# Editing a helical minibinder against FliT

The target was FliT, a flagellar protein from Terrilactibacillus; the sequence used may cover only one domain. The site was a largely helical surface, with nonpolar side chains interspersed among charged and polar ones.

Target sequence: MDAVEKIYELTMALQQSISEYHKEARDETIEQIQSLLAERGEWMKKLPPSYSTEQKALGKKIVELNQVIDPGLKSICNDIRNDLIMLKRKRKTSHRYRNPYQGPPVDGMFLDKKE

Starting binder, 82 residues in three helices: NEEEEILEEQFKIIILMAYVNPKKAYEMYQEVVKIVIEDEEEEEEEEDEEEEEEVKEKLKKIAKIIKKERIRYYIWKSRFSN

Co-folded model of the target and the binder:
């Protein structure tokens, strides 16, 4: 199979994987994207120094597919960033409640002591 | 911990974005760096300082990867522009 054709095929598979993304399968989608891009990268090393007319036309389709893939990857990235922001917001709230006071309390920290 | 796992996932997708649109990947990287730096400024202890240095080194490595992929992207794109 020609390298330009293989890169096109992998780029099509990449677009399909992103279009099937949903939050419950995010890790699987990211791993699939990583595998597809790694394989695409290996085939890019095999590109010829010049292209036929057919190869140039296919190259234009690959560039067009990248334009569609771009917002898809950004959407996944935004989902992760929103999760990060929400988690940090929870940690700040939990941190304030978890701050242990070790000094003597106003109401007598030694309630259970003779005690 | 859960935050570290989400942050690693965040940078993984940003690096993957660099293969498609390295300029946008760098913008997304900068947004996440702001979030990370703001959190560490609120925690000022000696152990936090060591973790802060480790995080900064990791961020530098990610920035180098994005910059490298930006160069590869322009080479690749130019070969299809003729």
């Amino acid at each position: 199979m020609d390298a330009v054709e293989k890169i096109y095929e992998l780029t099509m598979a990449l677009q399909q994987s992103i279009s099937e993304y949903h939050k419950e399968a995010r890790d699987e989608t990211i791993e699939q994207i990583q595998s597809l891009l790694a394989e695409r990268g290996e085939w890019m090393k095999k590109l010829p120094p010049s292209y036929s007319t057919e190869q140039k036309a296919l190259g234009k389709k690959i560039v067009e597919l990248n334009q569609v893939i771009d917002p898809g990857l950004k959407s996944i990235c935004n989902d992760i960033r929103n999760d990060l922001i929400m988690l940090k917001r929870k940690r700040k709230t939990s941190h304030r409640y978890r701050n242990p006071y070790q000094g003597p309390p106003v109401d007598g920290m030694f309630l259970d002591k003779k005690e | 911990n859960e935050e570290e796992e989400i942050l690693e996932e965040q940078f993984k997708i940003i690096i993957l974005m660099a293969y498609v649109n390295p300029k946008k990947a760098y913008e997304m990287y900068q947004e996440v760096v702001k979030i990370v730096i703001e959190d560490e400024e609120e925690e000022e202890e000696e152990e936090d300082e060591e973790e802060e240095e480790e995080v900064k080194e990791k961020l530098k490595k990610i920035a180098k990867i994005i910059k490298k992929e930006r160069i590869r992207y322009y080479i690749w794109k130019s070969r299809f522009s003729n």

All structures and binding effects here were computed rather than measured, and could be mistaken. Each mutant was made from, and compared with, the incumbent, meaning the best design up to that point. Edited positions always belong to the binder.

## 1. Position 12

Changing K to R at position 12 left predicted binding unchanged. In the binder's first helix, K12 had rested against target I30, whereas R12 only grazed target I30, E31 and Q34. Both side chains are long and positive, and the edit, which added no firm contact, was not kept.

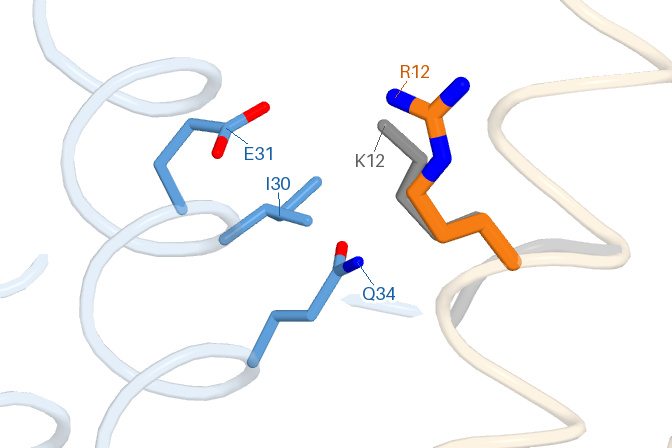
K to R at position 12 beside target I30, E31 and Q34, with the old side chain gray, the new one orange and target residues blue. Each close-up shows one of several predicted models, with close polar atoms joined by dashes; the discussion ignores those that don't recur across predictions.

## 2. Position 7

L to M at position 7 was neither favored nor disfavored by the calculation. The leucine, also in helix 1, had leaned on target L84, and the more flexible methionine hardly reached it. That contact apparently mattered little. The incumbent stayed.

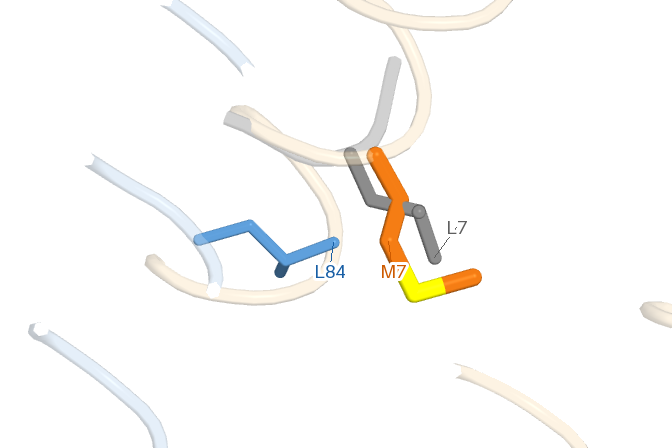
L to M at position 7, with target L84.

## 3. Positions 13, 16 and 19

This mutant combined I to S at position 13, L to F at position 16 and Y to H at position 19, and was predicted to bind far worse. Along helix 1, I13 had met target I76, C77 and I80, L16 had met target I33, Q34 and L37, and Y19 had also touched target L37.

The mutant could not be placed reliably on the target and was dropped. A small polar serine among nonpolar neighbors, or crowding by phenylalanine, could have been responsible, but the edits were not tested separately.

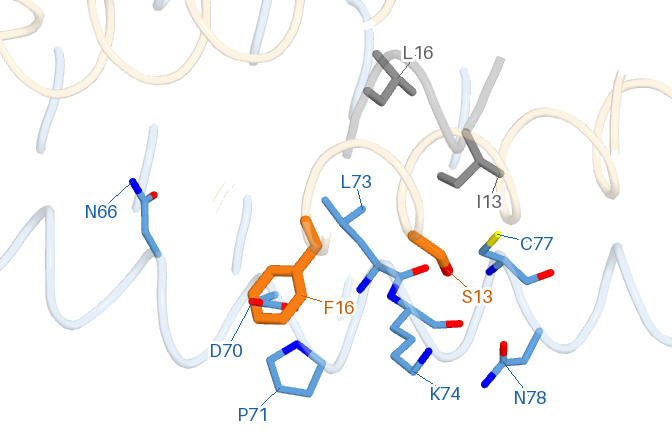
I to S at position 13 and L to F at position 16, overlaid on the incumbent's pose, with target residues including D70, L73, K74 and C77.

## 4. Positions 12, 13 and 80

Predicted binding improved with K to R at position 12, I to M at position 13 and F to L at position 80. R12 lay against target I30, as the lysine had. M13 retained the isoleucine's contacts with target I76, C77 and I80 and extended to target I30 and L73. In helix 3, L80 stayed on target G59 but exchanged target V4 and Y51 for L47.

The pose shifted too: binder I14 left target C77, while binder M28 and the positive K24 came close to target K74. Methionine's wider nonpolar reach was a plausible contributor, although this mutant alone could not apportion credit. All three edits entered the new incumbent.

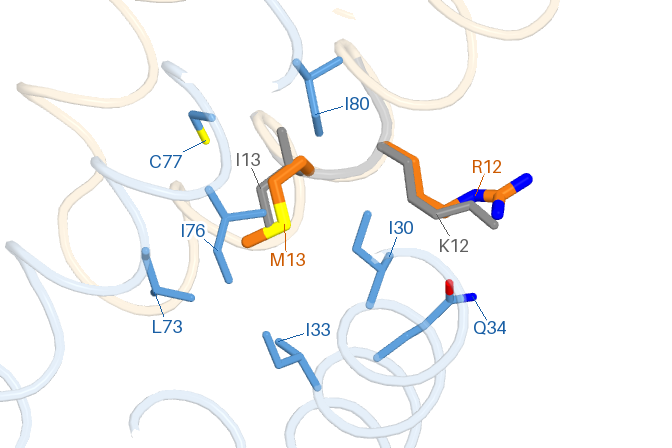
I to M at position 13 and K to R at position 12, with target residues including I30, L73, I76, C77 and I80.

## 5. Position 3

With E to F at position 3, predicted affinity stayed about level. Near the start of helix 1, the glutamate had touched target L87 and formed salt bridges with target K88 and R91. Phenylalanine gave these up and settled against target L84. Nonpolar contact may have offset the lost charge pairing, or neither counted for much. E3 was retained.

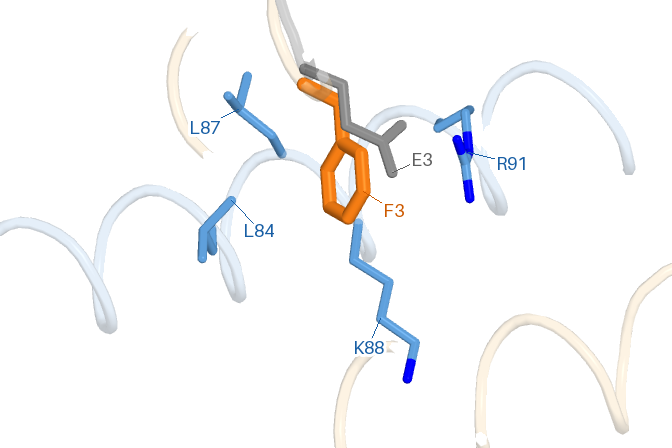
E to F at position 3, with target L84, L87, K88 and R91.

## 6. Position 2

E to D at position 2 made no difference to predicted binding. The shorter aspartate kept the negative charge but almost lost the glutamate's contact with target L87, suggesting that this tip of the helix contributed little. The edit was set aside.

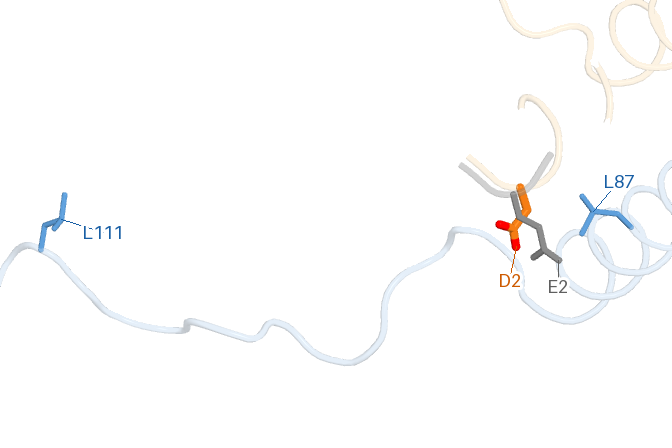
E to D at position 2, with target L87 and L111.

## 7. Position 6

The calculation strongly disfavored I to H at position 6. The isoleucine had nestled against target D83, L84 and L87, and with histidine no dependable binding pose emerged. A flat, polar ring probably suited the leucines poorly, though there was no trustworthy structure to confirm this. I6 remained.

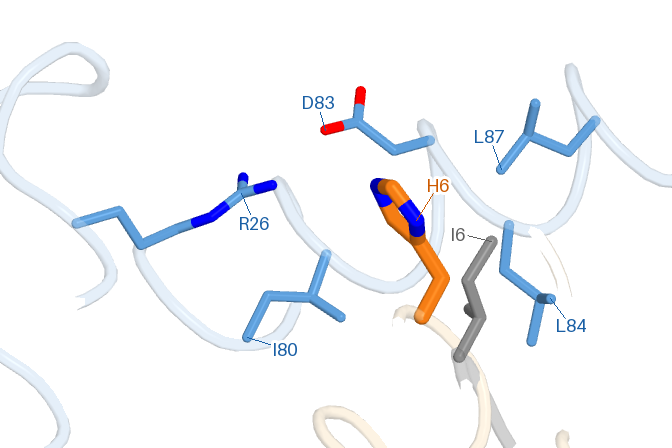
I to H at position 6, with target R26, I80, D83, L84 and L87.

## 8. Position 13

Reverting M to I at position 13 reduced predicted binding. Isoleucine still touched target I76, C77 and I80, but no longer reached target I30 or L73. A new salt bridge from binder D39 to target R91 did not make up the difference. This isolated one edit from mutant 4 and supported the idea that methionine's reach helped, so M13 stayed.

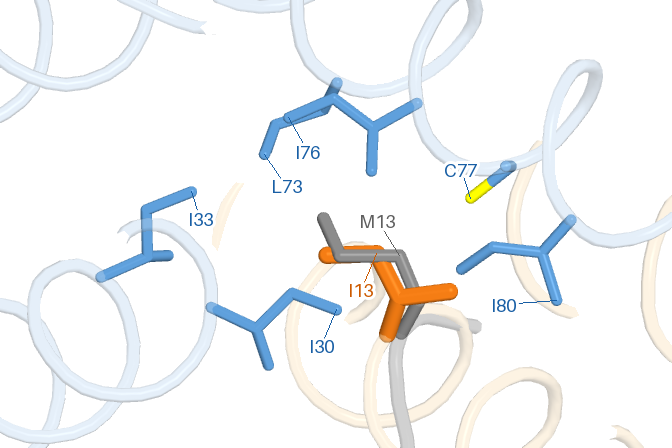
M to I at position 13, with target I30, I33, L73, I76, C77 and I80.

## 9. Position 42

The mutant with E to Y at position 42 was predicted to bind about as well as the incumbent. In helix 2, the glutamate had by then been only brushing target K92. Tyrosine lay against that lysine and the pose moved, but extra contact with a flexible side chain seemed to offer little. The edit was not adopted.

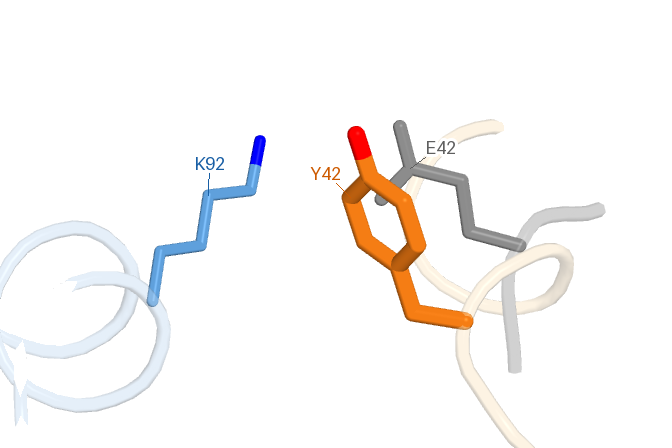
E to Y at position 42, with target K92.

## 10. Position 80

Predicted affinity decreased with L to E at position 80. Leucine had sat against target L47 and G59; glutamate left both and scarcely touched target V63. Binder R79 also lost target Y51, and binder Y19 lost a backbone hydrogen bond to target R40. A charged group was probably a poor match for this nonpolar patch, and L80 was kept.

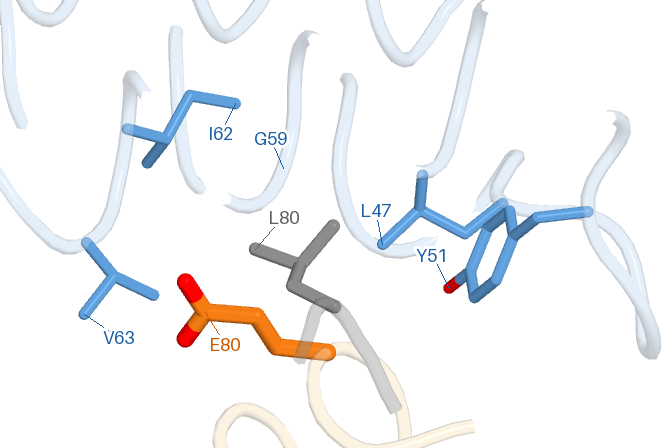
L to E at position 80, with target L47, Y51, G59, I62 and V63.

## 11. Position 13

After M to F at position 13, predicted binding was essentially unchanged. The ring covered all of methionine's partners and added target I33, while binder M17 moved from target D70 and L73 to C77. Methionine and phenylalanine both reached target I30 and L73, which isoleucine had missed, so reach seemed more important than exact shape. The incumbent kept M13.

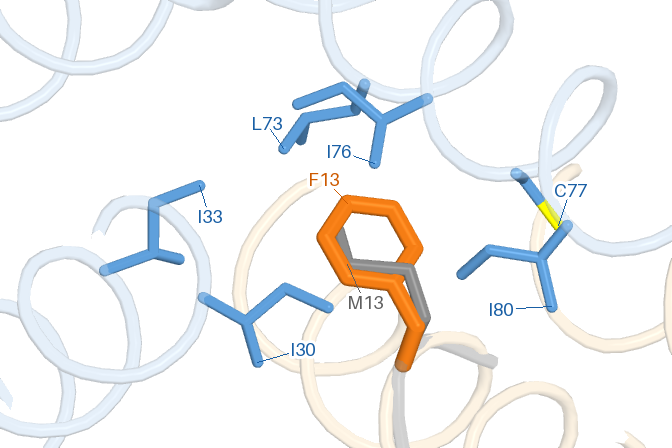
M to F at position 13, with target I30, I33, L73, I76, C77 and I80.

## 12. Positions 12, 21 and 46

Together, R to Y at position 12, N to M at position 21 and E to D at position 46 were disfavored by the calculation. Y12 kept the contact with target I30 and added target Q34. In the loop after helix 1, M21 touched target D70 and L73 but could not make the asparagine's hydrogen bond to D70. Loop position 46 had no lasting target contact in either form.

Leaving the aspartate without that polar partner may have been costly, but the pose also shifted and no single edit could be blamed. None was carried forward.

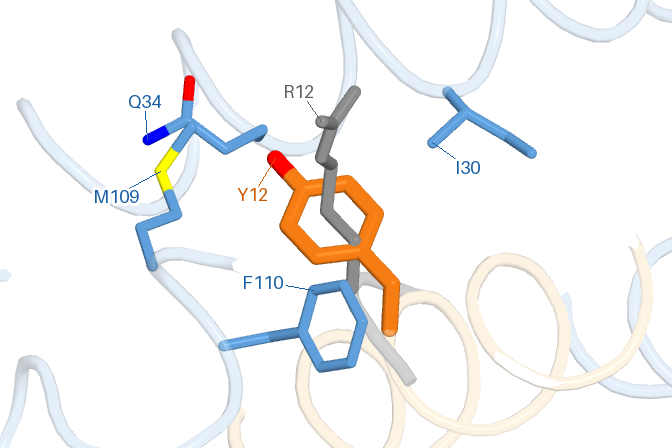
R to Y at position 12, with target I30, Q34, M109 and F110.

## 13. Position 24

K to T at position 24 increased predicted affinity. Early in helix 2, the lysine had formed a salt bridge with target D70, but it also held a positive charge near target K74. Threonine stayed in contact with both and hydrogen-bonded to D70.

The likely benefit was removing the repulsion while still giving the aspartate a partner. Other contacts rearranged as well: binder V20 gained target L37, and binder E31 lost its salt bridge to target R81. This mutant became the incumbent.

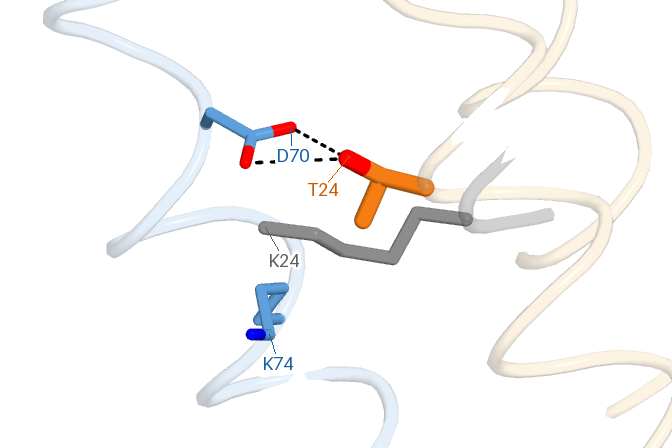
K to T at position 24, with target D70 and K74.

## 14. Position 17

With M to I at position 17, the design was predicted to bind better. Methionine had touched target L73, K74 and C77 from helix 1, and isoleucine kept L73 and C77. Farther away, binder Y73 gained a hydrogen bond to target N66, and binder W76 gained one to target Y51.

The local contacts did not explain the improvement, though a shorter, stiffer side chain may have let the binder seat differently. I17 joined the incumbent.

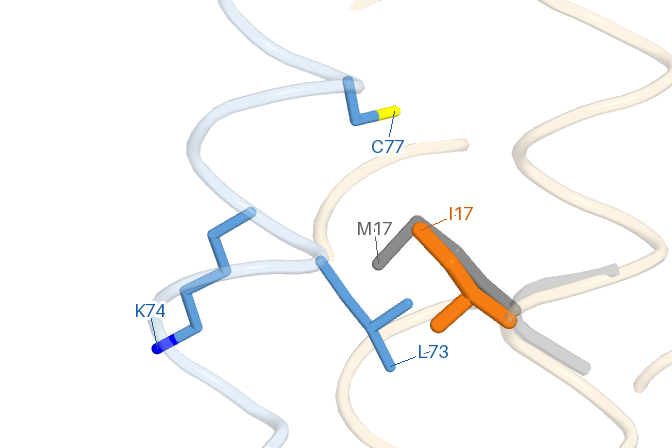
M to I at position 17, with target L73, K74 and C77.

## 15. Position 10

Predicted binding was reduced by Q to M at position 10. The glutamine, in helix 1, had hydrogen-bonded to the target backbone at C77 and R81 while lying against target I80 and R81. Methionine touched all of these residues, but its side chain could not replace the bonds. Hydrogen bonds from binder V20, Y73 and W76 disappeared too, suggesting that Q10 helped hold the binder in register. The edit was discarded.

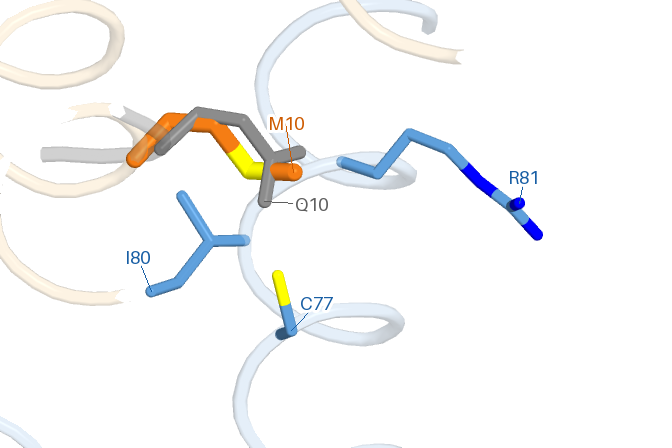
Q to M at position 10, with target C77, I80 and R81.

## 16. Positions 9, 76 and 82

Predicted affinity decreased sharply for the mutant carrying E to Q at position 9, W to Y at position 76 and N to Q at position 82. E9 had formed a salt bridge with target R26 while sitting near the like-charged target D27; neutral Q9 hydrogen-bonded to both. In helix 3, W76 had contacted target M44, Y51, I62 and V63, whereas Y76 retained only M44. At the binder's end, Q82 lost a backbone hydrogen bond to target K56.

The lost packing at position 76 looked the most serious, but this combination could not establish the cause. The incumbent stood.

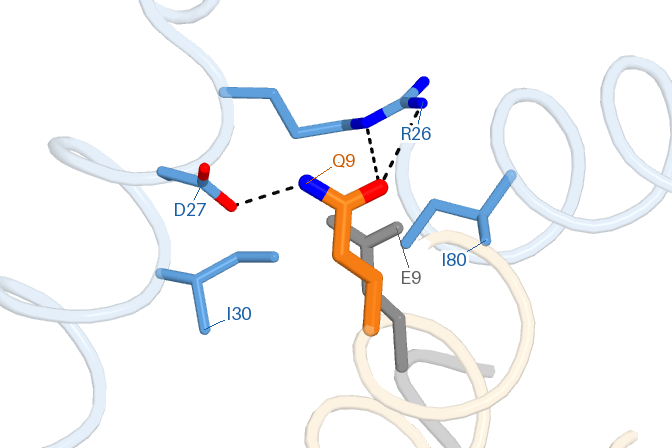
E to Q at position 9, with target R26, D27, I30 and I80.

## 17. Position 76

On its own, W to Y at position 76 greatly reduced predicted binding. Tyrosine again touched only target M44, giving up target I62 and V63 along with the contact and hydrogen bond to target Y51. Tryptophan's larger double ring appeared necessary to span this patch. The edit was enough to account for a large loss like that of mutant 16, leaving the effects of its companions unknown. W76 was retained.

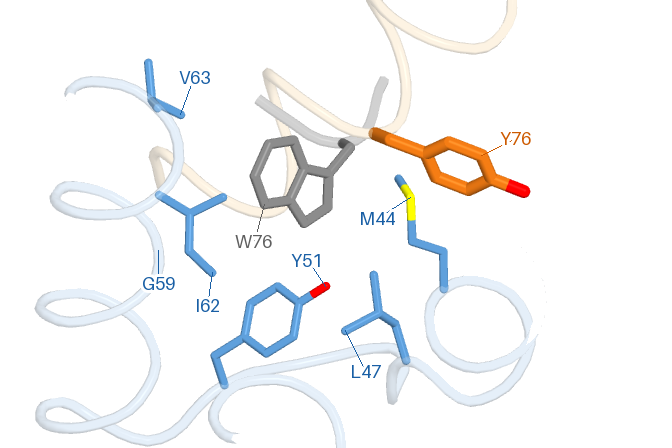
W to Y at position 76, with target M44, L47, Y51, G59, I62 and V63.

## 18. Position 3

Shortening E to D at position 3 left predicted affinity much the same. Aspartate preserved the contact with target L87 and the salt bridge to target R91, but lost target K88. As with phenylalanine earlier, the position looked tolerant, and the edit was not kept.

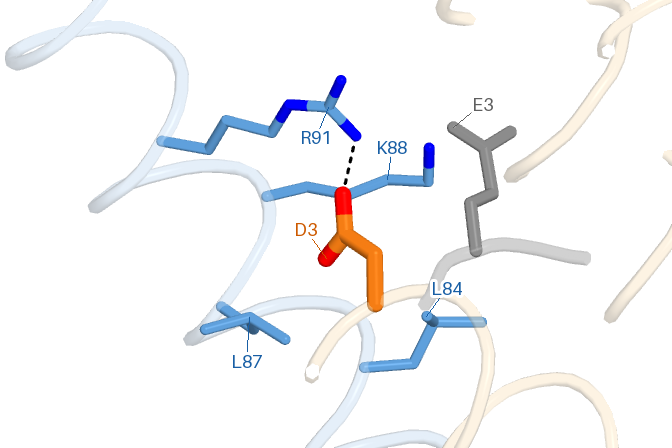
E to D at position 3, with target L84, L87, K88 and R91.

## 19. Position 40

Predicted binding was unchanged by E to A at position 40. The glutamate in helix 2 had paired with target K88, while alanine made no persistent contact. Neighboring binder D39 picked up a salt bridge to target R91, so the acidic residues here may have been able to substitute for one another. The incumbent remained.

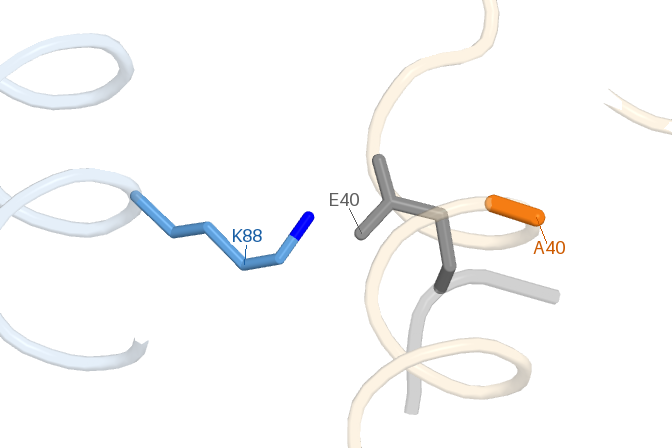
E to A at position 40, with target K88.

## The best design and what FliT favored

Mutant 14 was the best overall and was predicted to bind far better than the start, with a confidently modelled interface. It carried K to R at position 12, I to M at position 13, M to I at position 17, K to T at position 24 and F to L at position 80.

Final sequence: NEEEEILEEQFRMIILIAYVNPKTAYEMYQEVVKIVIEDEEEEEEEEDEEEEEEVKEKLKKIAKIIKKERIRYYIWKSRLSN

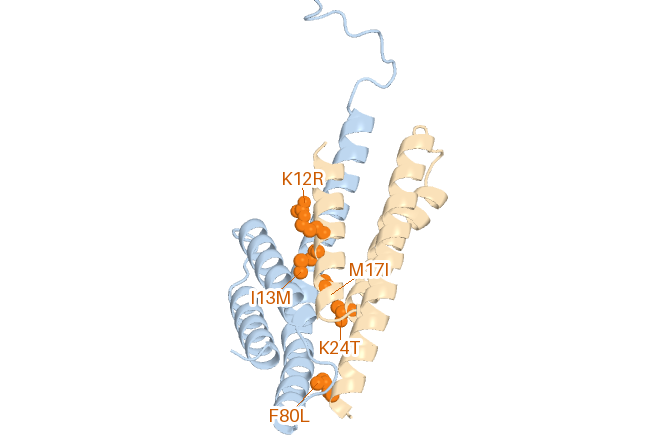
The final complex, with the target pale blue, the binder pale orange and side chains that differ from the start as orange spheres.

The predictions favored a nonpolar face along binder helix 1. That meant isoleucine at position 6 against target L84, methionine or phenylalanine at position 13 reaching target I30 and L73, and isoleucine over methionine at position 17. On helix 3, they favored tryptophan at position 76 across target M44, Y51, I62 and V63, and leucine over glutamate at position 80.

The preferred polar residues had specific partners: binder Q10 bonded to the target backbone, and binder T24 to target D70. Binder N21 also bonded to D70, but like binder E9, L16 and Y19 it was only edited in combination. Positions 2, 3, 7, 12, 40 and 42 tolerated the single edits tried, so individual salt bridges at the rim seemed to matter little.

The calculations argued against histidine at position 6, shorter reach at position 13, loss of the glutamine's hydrogen bonds at position 10, tyrosine at position 76, an acid at position 80, and a lysine at position 24 beside target K74.